# Nanobody mutations at the gastrotropin interface

The target was gastrotropin isoform X1 from Anatidae.

Target sequence: MKLLQEPCLQLCQSVSQGNSRWIQRMICGLKEIRCVAILHYQPHLQGNMAFTGKYEFESDENYDDFVKAIGLPSEKVEMGRNCKIVTEVVQNGNDFTWTQHFPGGRTTTNTFTIGKEADMETMGGKKFKATVKMEGGKVVADFPNYHHTAEIAGGKLVELSTASGVTYKRTSKKIA

Starting nanobody (both chains numbered sequentially): EVQLVESGGGLVQAGGSLRLSCVASGIDFDDYMQAWYRQPPGNERDWVATIEDGTPSYADSVKGRFTVSRDNAKNTLYLQMNSLEPEDTATYYCWDFFDIIWGQGTLVTVSS

The two are predicted to dock like this:
């Protein structure tokens, strides 16, 4: 016997099987019109863990103009070119643990909560305070002479660094 | 307010010596990268010397003649310049990496 007696019943079975485990199930005992009405997408908890992942440097844009604009010494320019930083992010709502693994084995970890002043540390051990914000799905850090944003675009970590009127872009692919 | 203030420039005869100082306020120099740059008259700003984690490095043109050092207790960056040549004539600038900030500069003139 074929299973296809009611179009509405078949739609409910299809939705039940894999497309809408988060959706509130509506009774498919209603006519086919009501069965269509129960196919709705529950909002994801997007942004709650959107940054969580491990990201490896893939590409950049505008490096030469940026390092010139900020005054990076010439011997450091090649050391920073295509720097293969691995960034590991653990996000739980507004709470972040942001770890950077540098070539040569150095690691820097910072923990912060969006909107709250945090104690932070650079790779070189310099301590400073920052309040990290979330604006339009972007993590934003502002300083007197430096503006930083991070976002997930196309599954990649995209970071913009702006200083001295020049913006540098780094793109890192997700590897875990 | 973050500020870098250079001093110690002046007129000196070739073969002479000068010691430049850069005092920081509003920031601490400790364990970060600082540098000296110079801008000869009519030319672009050139890198001179860097100190990073206590380790100095130098441009080839000044190696063996110039010494960069940092006194964290005084929050001061130094450039000892020996065996000065007329080609060393420039405005010398202090630079701090973390804050991306320059000093006002101090003029060094080396007469032949």
């Amino acid at each position: 016997m074929k299973l296809l007696q009611e179009p509405c019943l078949q739609l409910c079975q299809s939705v039940s099987q894999g497309n809408s485990r988060w959706i509130q199930r509506m009774i498919c005992g209603l006519k086919e019109i009501r069965c269509v009405a129960i196919l709705h997408y529950q909002p994801h908890l997007q942004g709650n863990m959107a940054f969580t992942g491990k990201y490896e440097f893939e590409s950049d844009e505008n490096y030469d103009d940026f390092v010139k604009a900020i005054g990076l010494p010439s011997e450091k320019v090649e050391m920073g070119r295509n720097c293969k930083i691995v960034t590991e992010v653990v996000q739980n709502g507004n709470d972040f643990t942001w770890t950077q693994h540098f070539p040569g084995g150095r690691t820097t970890t910072n923990t912060f909560t969006i909107g709250k002043e945090a104690d932070m540390e650079t790779m070189g051990g310099k301590k400073f305070k920052a309040t990290v914000k979330m604006e339009g799905g972007k993590v934003v850090a502002d300083f007197p002479n430096y503006h930083h944003t991070a976002e997930i675009a196309g599954g990649k970590l995209v970071e913009l660094s702006t200083a001295s009127g020049v913006t540098y872009k780094r793109t890192s692919k997700k590897i875990a | 307010e973050v500020q870098l203030v250079e001093s110690g420039g002046g007129l000196v005869q070739a073969g002479g010596s000068l010691r430049l100082s850069c005092v920081a306020s509003g920031i601490d120099f400790d364990d970060y990268m600082q540098a000296w740059y110079r801008q000869p008259p009519g030319n672009e700003r050139d890198w001179v010397a860097t100190i990073e984690d206590g380790t100095p490095s130098y441009a080839d043109s000044v190696k063996g003649r110039f010494t960069v050092s940092r006194d964290n207790a005084k929050n001061t960056l130094y450039l000892q310049m020996n065996s000065l040549e007329p080609e060393d004539t420039a405005t010398y600038y202090c630079w701090d990496f973390f804050d991306i900030i320059w000093g006002q500069g101090t003029l060094v003139t080396v007469s032949s």

All structures and binding effects described here were computed, not measured.

## CDR3 and the neighboring loops

The first mutant combined D31->N in CDR1 with W95->E and I100->T in CDR3. D31 had grazed target G124, and I100 had rested on target I70. W95 had hydrogen-bonded to the I70 backbone and covered target G71, L72 and P73. Predicted binding was far weaker, with no reliable placement of the nanobody. Putting polar side chains against this nonpolar stretch was a likely cause.

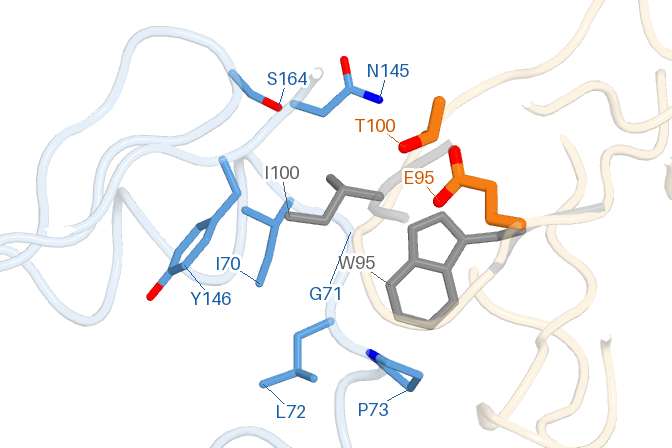
I100->T and W95->E overlaid on the earlier pose near target I70–P73, with old side chains gray, new ones orange and target residues blue. Throughout, dashed lines are the polar contacts of just the one model drawn; a bond that most other predictions lack is treated as absent in the text.

The next mutant paired D53->G and G54->S in CDR2 with D99->Y in CDR3. D53 had brushed target R106, G54 had no lasting contact, and the D99 backbone had hydrogen-bonded to target N145. The calculation favored this mutant, which became the best design so far. Y99 kept the backbone bond, while G53 and S54 made no stable contacts. Binder E44 gained a salt bridge to target K68 and binder I100 reached target Y146, although binder D28 lost its backbone bond to target K126. A subtle repositioning may have helped, but no single mutation could be credited.

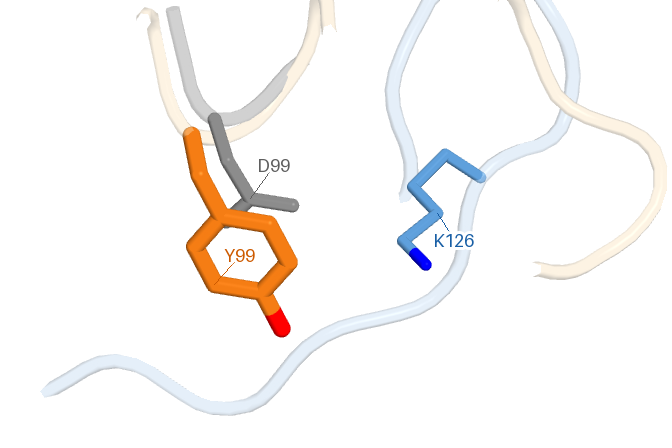
D99->Y beside target K126.

## CDR1 and CDR3 contacts

D30->Y and Y99->N replaced a CDR1 aspartate salt-bridged to target K126 and the tyrosine whose backbone bonded to target N145. The pair was expected to reduce affinity sharply, and no dependable complex emerged. Since a backbone bond needs no particular side chain, the lost charge pair was the likelier explanation.

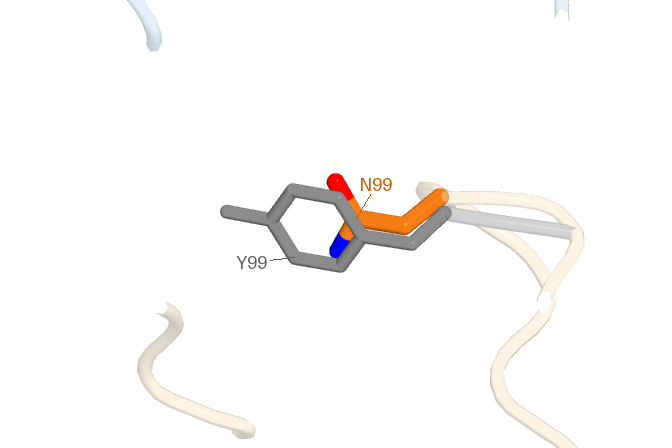
Y99->N, with no target residue close enough to be drawn.

In M33->K with I100->N, the CDR1 methionine had lightly touched target K76, and the isoleucine had lain against target I70 and Y146. The calculation strongly disfavored this mutant and left its position unresolved. K33 may have repelled K76, while N100 would have offered less nonpolar surface.

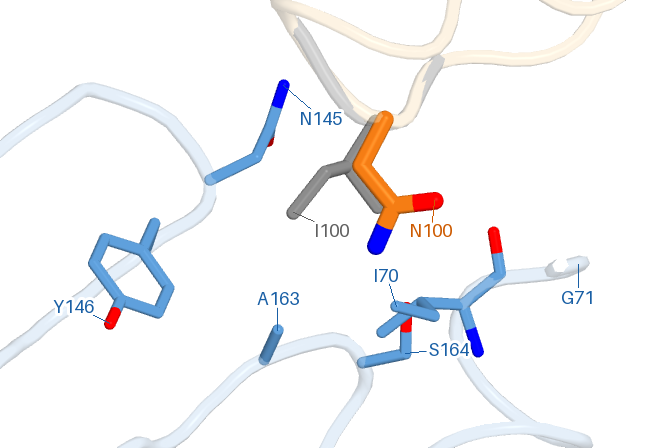
I100->N overlaid on the earlier pose near target I70, N145 and Y146.

Y32->R, E52->D and F98->L spanned all three CDRs. Y32 had hydrogen-bonded to target T122 and leaned on G124 and K126. E52 had formed a salt bridge with target K76, and F98 had covered target T122, K126 and F128. Predicted binding fell steeply, with no trustworthy pose. A positive charge beside K126, a shorter acid and a lost aromatic ring were all plausible causes.

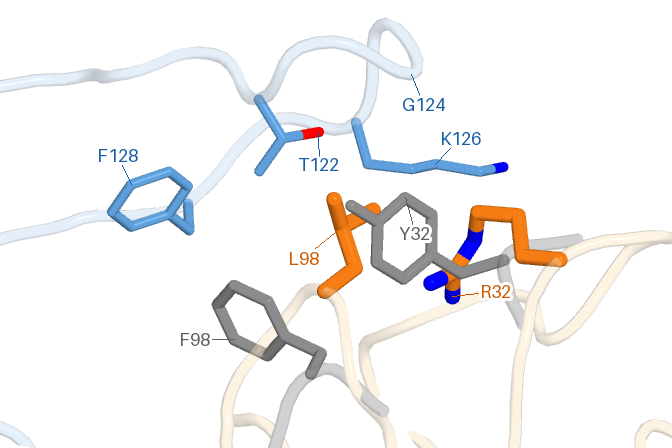
F98->L and Y32->R near target T122, G124, K126 and F128.

## CDR2 and the edge of the site

S57->N and Y99->F altered a CDR2 serine hydrogen-bonded to target E75 and the backbone partner of target N145. Predicted binding was weaker. N57 only skimmed E75, whereas F99 kept the backbone bond and met target K126, and binder Y32 settled against target T122. The loosened contact with E75 may have outweighed these additions.

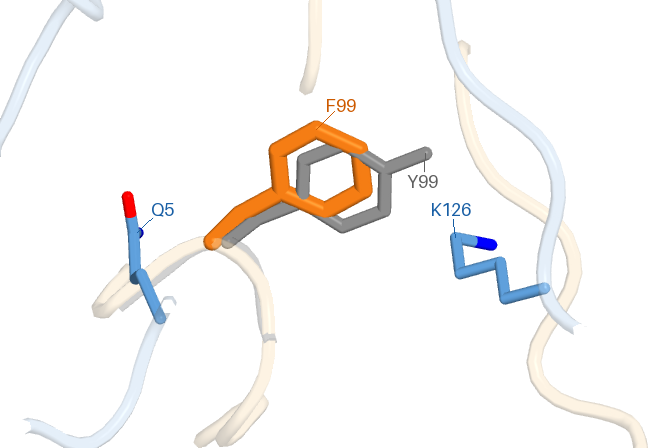
Y99->F near target Q5 and K126, with the old binder overlaid on the new pose.

Y32->E and S57->K changed the hydrogen-bond partners of target T122 and E75, respectively. Predicted affinity was essentially unchanged, and the mutant was not kept. E32 retained the T122 bond and the K126 contact but left G124. K57 lay against E75 without a hydrogen bond, and binder W47 lost touch with E75. Placing opposite charges near K126 and E75 may have offset the losses.

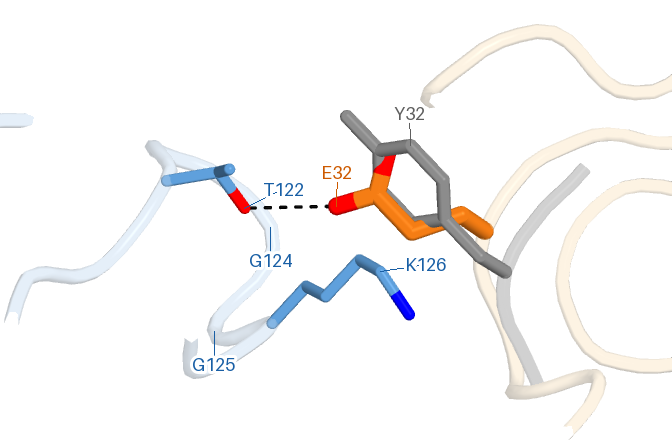
Y32->E near target T122 and G124–K126.

## The CDR3 side chains

Y32->E was next combined with W95->V and F98->R. The old rings had contacted target T122, G124 and K126 (Y32), I70–P73 (W95), and T122, K126 and F128 (F98). This set was predicted to diminish binding greatly and gave no credible pose. Because E32 had been tolerated earlier, the small valine or the arginine beside K126 was more probably responsible.

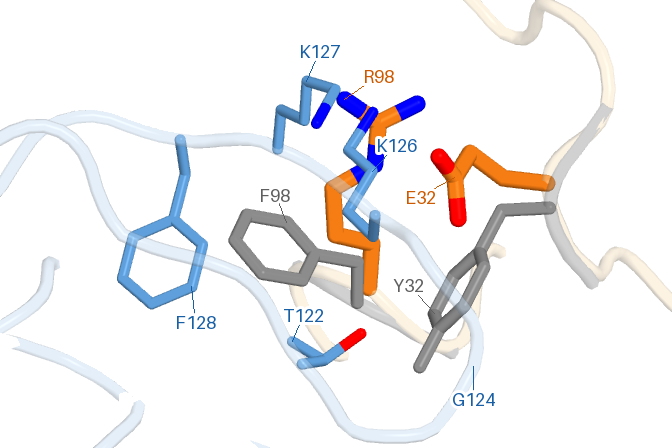
F98->R and Y32->E overlaid on the earlier pose near target T122, K126 and F128.

W95->F, F98->W and Y99->R changed the residues facing target I70–P73, the T122/K126/F128 patch and N145, respectively. The mutant was heavily disfavored by the calculation, and its binding mode was uncertain. Aromatic character alone may not have sufficed, since F95 lacked the indole hydrogen-bond donor and W98 was bulkier. R99 could also have contributed.

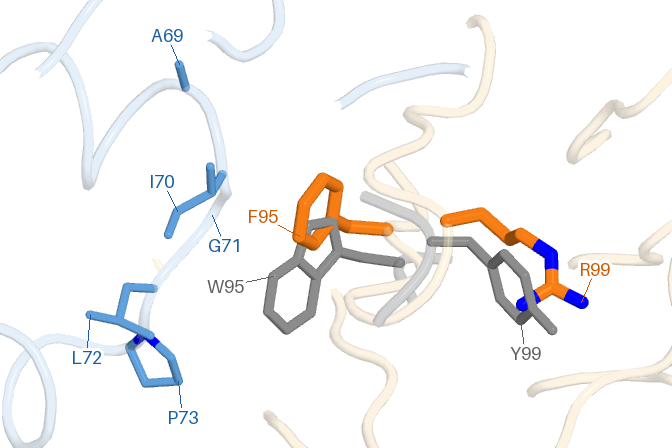
W95->F and Y99->R, with target A69–P73.

E52->D, Y99->E and I101->D affected the salt bridge to target K76, the backbone bond to target N145 and a glancing contact with N145. A large reduction in affinity was expected, and the complex could not be modelled with confidence. D52 may have been too short to reach K76, or D101 poorly accommodated.

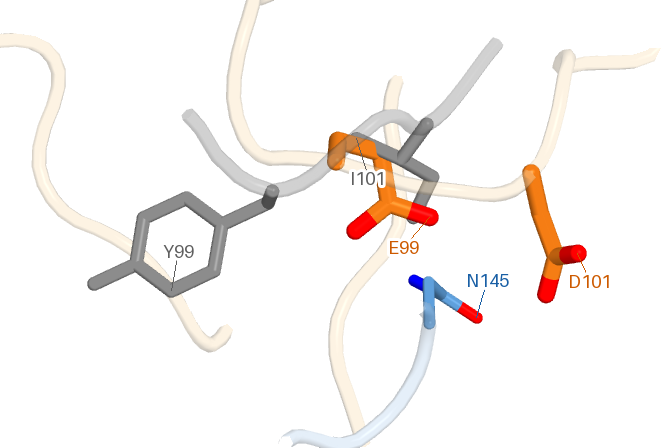
Y99->E and I101->D overlaid on the earlier pose near target N145.

Y32->E with W95->Q replaced the tyrosine bonded to target T122 and the tryptophan lying across target I70–P73. Predicted binding was much weaker, again without a reliable pose. The earlier tolerance of E32 pointed to W95->Q, as glutamine can donate a hydrogen bond but lacks a broad ring.

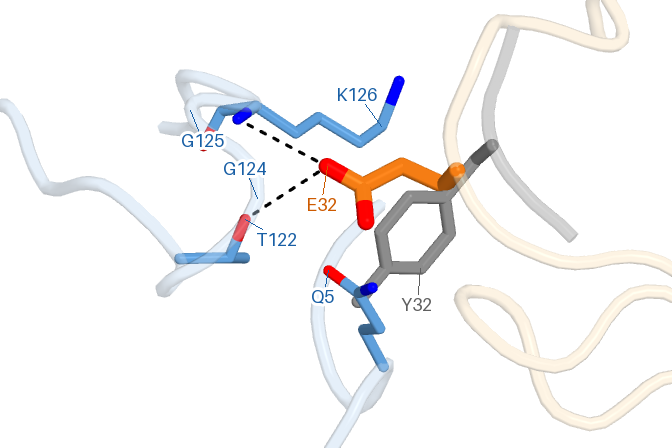
Y32->E near target Q5, T122 and G124–K126.

## CDR1, CDR2 and the periphery

In the mutant carrying D31->N, S54->D and Y99->E, only Y99 had held a steady contact, through its backbone to target N145. The calculation showed no clear preference, so the best design so far stayed. E99 preserved that bond, and N31 and D54 remained unengaged. Binder D28 regained its bond to target K126 and binder Y32 rested on target T122, but the E44 salt bridge to target K68 disappeared. Position 99 appeared permissive, consistent with a main-chain contact.

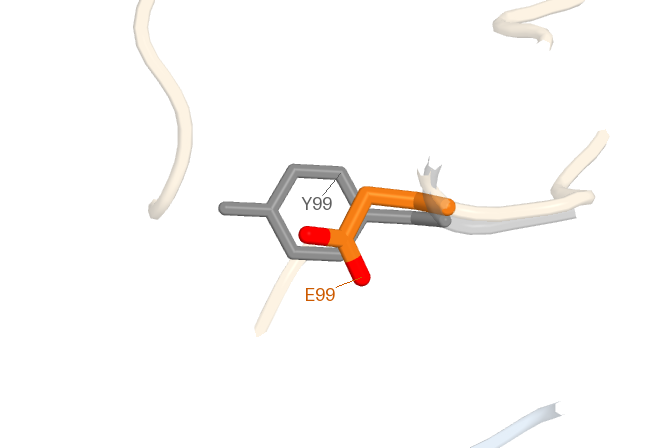
Y99->E, with no target residue near enough to be shown.

F29->L and M33->L both lay in CDR1, where F29 had no persistent contact and M33 only grazed target K76. The pair was expected to enhance affinity and became the best design so far. L33 now sat against K76, L29 stayed out of contact, and binder E44 lost its bridge to target K68. Leucine may have fitted the lysine's aliphatic stem better, although L29 could have acted indirectly.

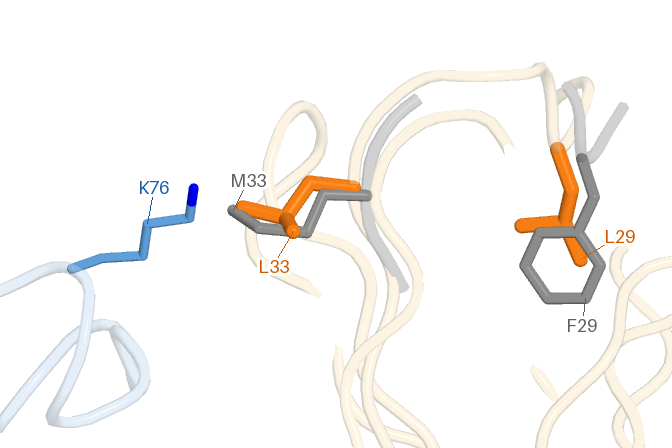
M33->L and F29->L, with target K76.

Q34->K in CDR1 and T55->S and P56->T in CDR2 changed residues without stable target contacts. They were predicted to boost binding and were carried forward. None of the new side chains engaged the target steadily either, so contacts did not explain the gain.

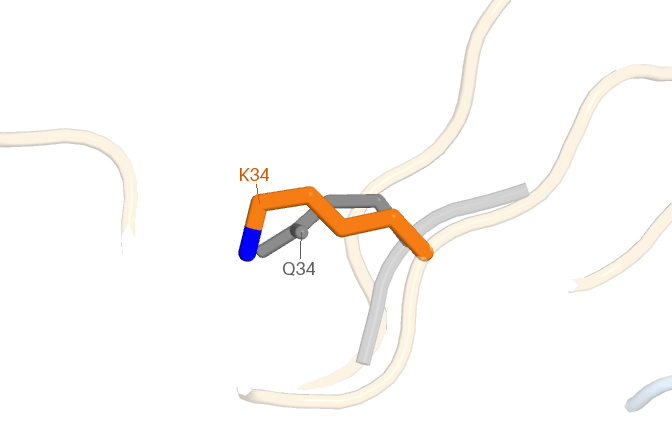
Q34->K, with no target residue within drawing range.

L33->D and I101->N replaced the leucine against target K76 and the isoleucine brushing target N145. Predicted binding dropped markedly, and no convincing pose remained. Although aspartate could in principle pair with K76, the result suggested that one or both positions needed a nonpolar side chain.

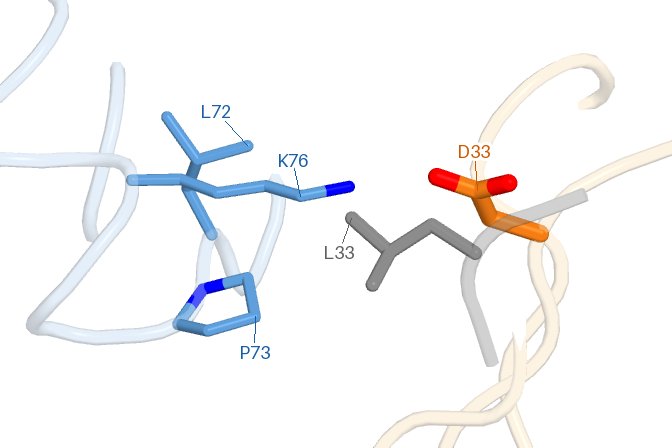
L33->D near target L72, P73 and K76.

## What the target favored

The overall best design carried F29->L, M33->L, Q34->K, D53->G, G54->S, T55->S, P56->T and D99->Y. Its predicted binding was far stronger than that of the start, with moderate confidence in the interface.

Final sequence: EVQLVESGGGLVQAGGSLRLSCVASGIDLDDYLKAWYRQPPGNERDWVATIEGSSTSYADSVKGRFTVSRDNAKNTLYLQMNSLEPEDTATYYCWDFFYIIWGQGTLVTVSS

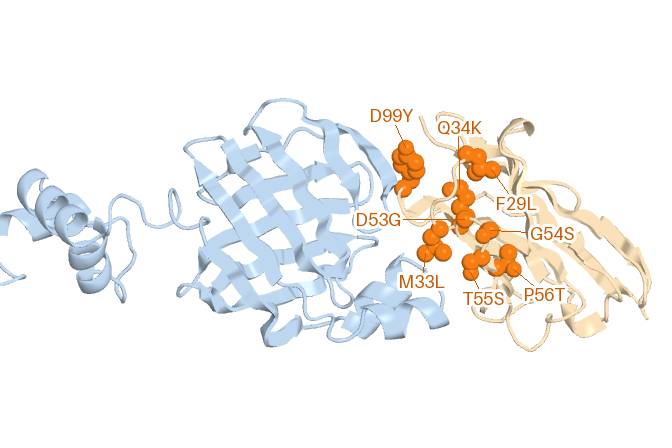
The final complex, with the target pale blue, the binder pale orange and side chains differing from the start as orange spheres.

The predictions favored a large nonpolar surface against target I70–P73, centered on binder W95 and supported by F97, I100 and framework Y37, W47 and W102. They also favored binder F98 on target T122, K126 and F128, and a nonpolar residue such as L33 beside target K76. Around this core, the preferred design paired binder acids D30 and E52 with target K126 and K76, and hydrogen-bonded binder Y32 and S57 to target T122 and E75. Binder position 99 accepted varied side chains, and position 32 tolerated glutamate alongside K57.

The calculations argued against replacing W95 or F98, removing the D30 charge, shortening E52, or making positions 33, 100 and 101 polar. Each of these changes was tested only together with others, so its individual cost remained an inference.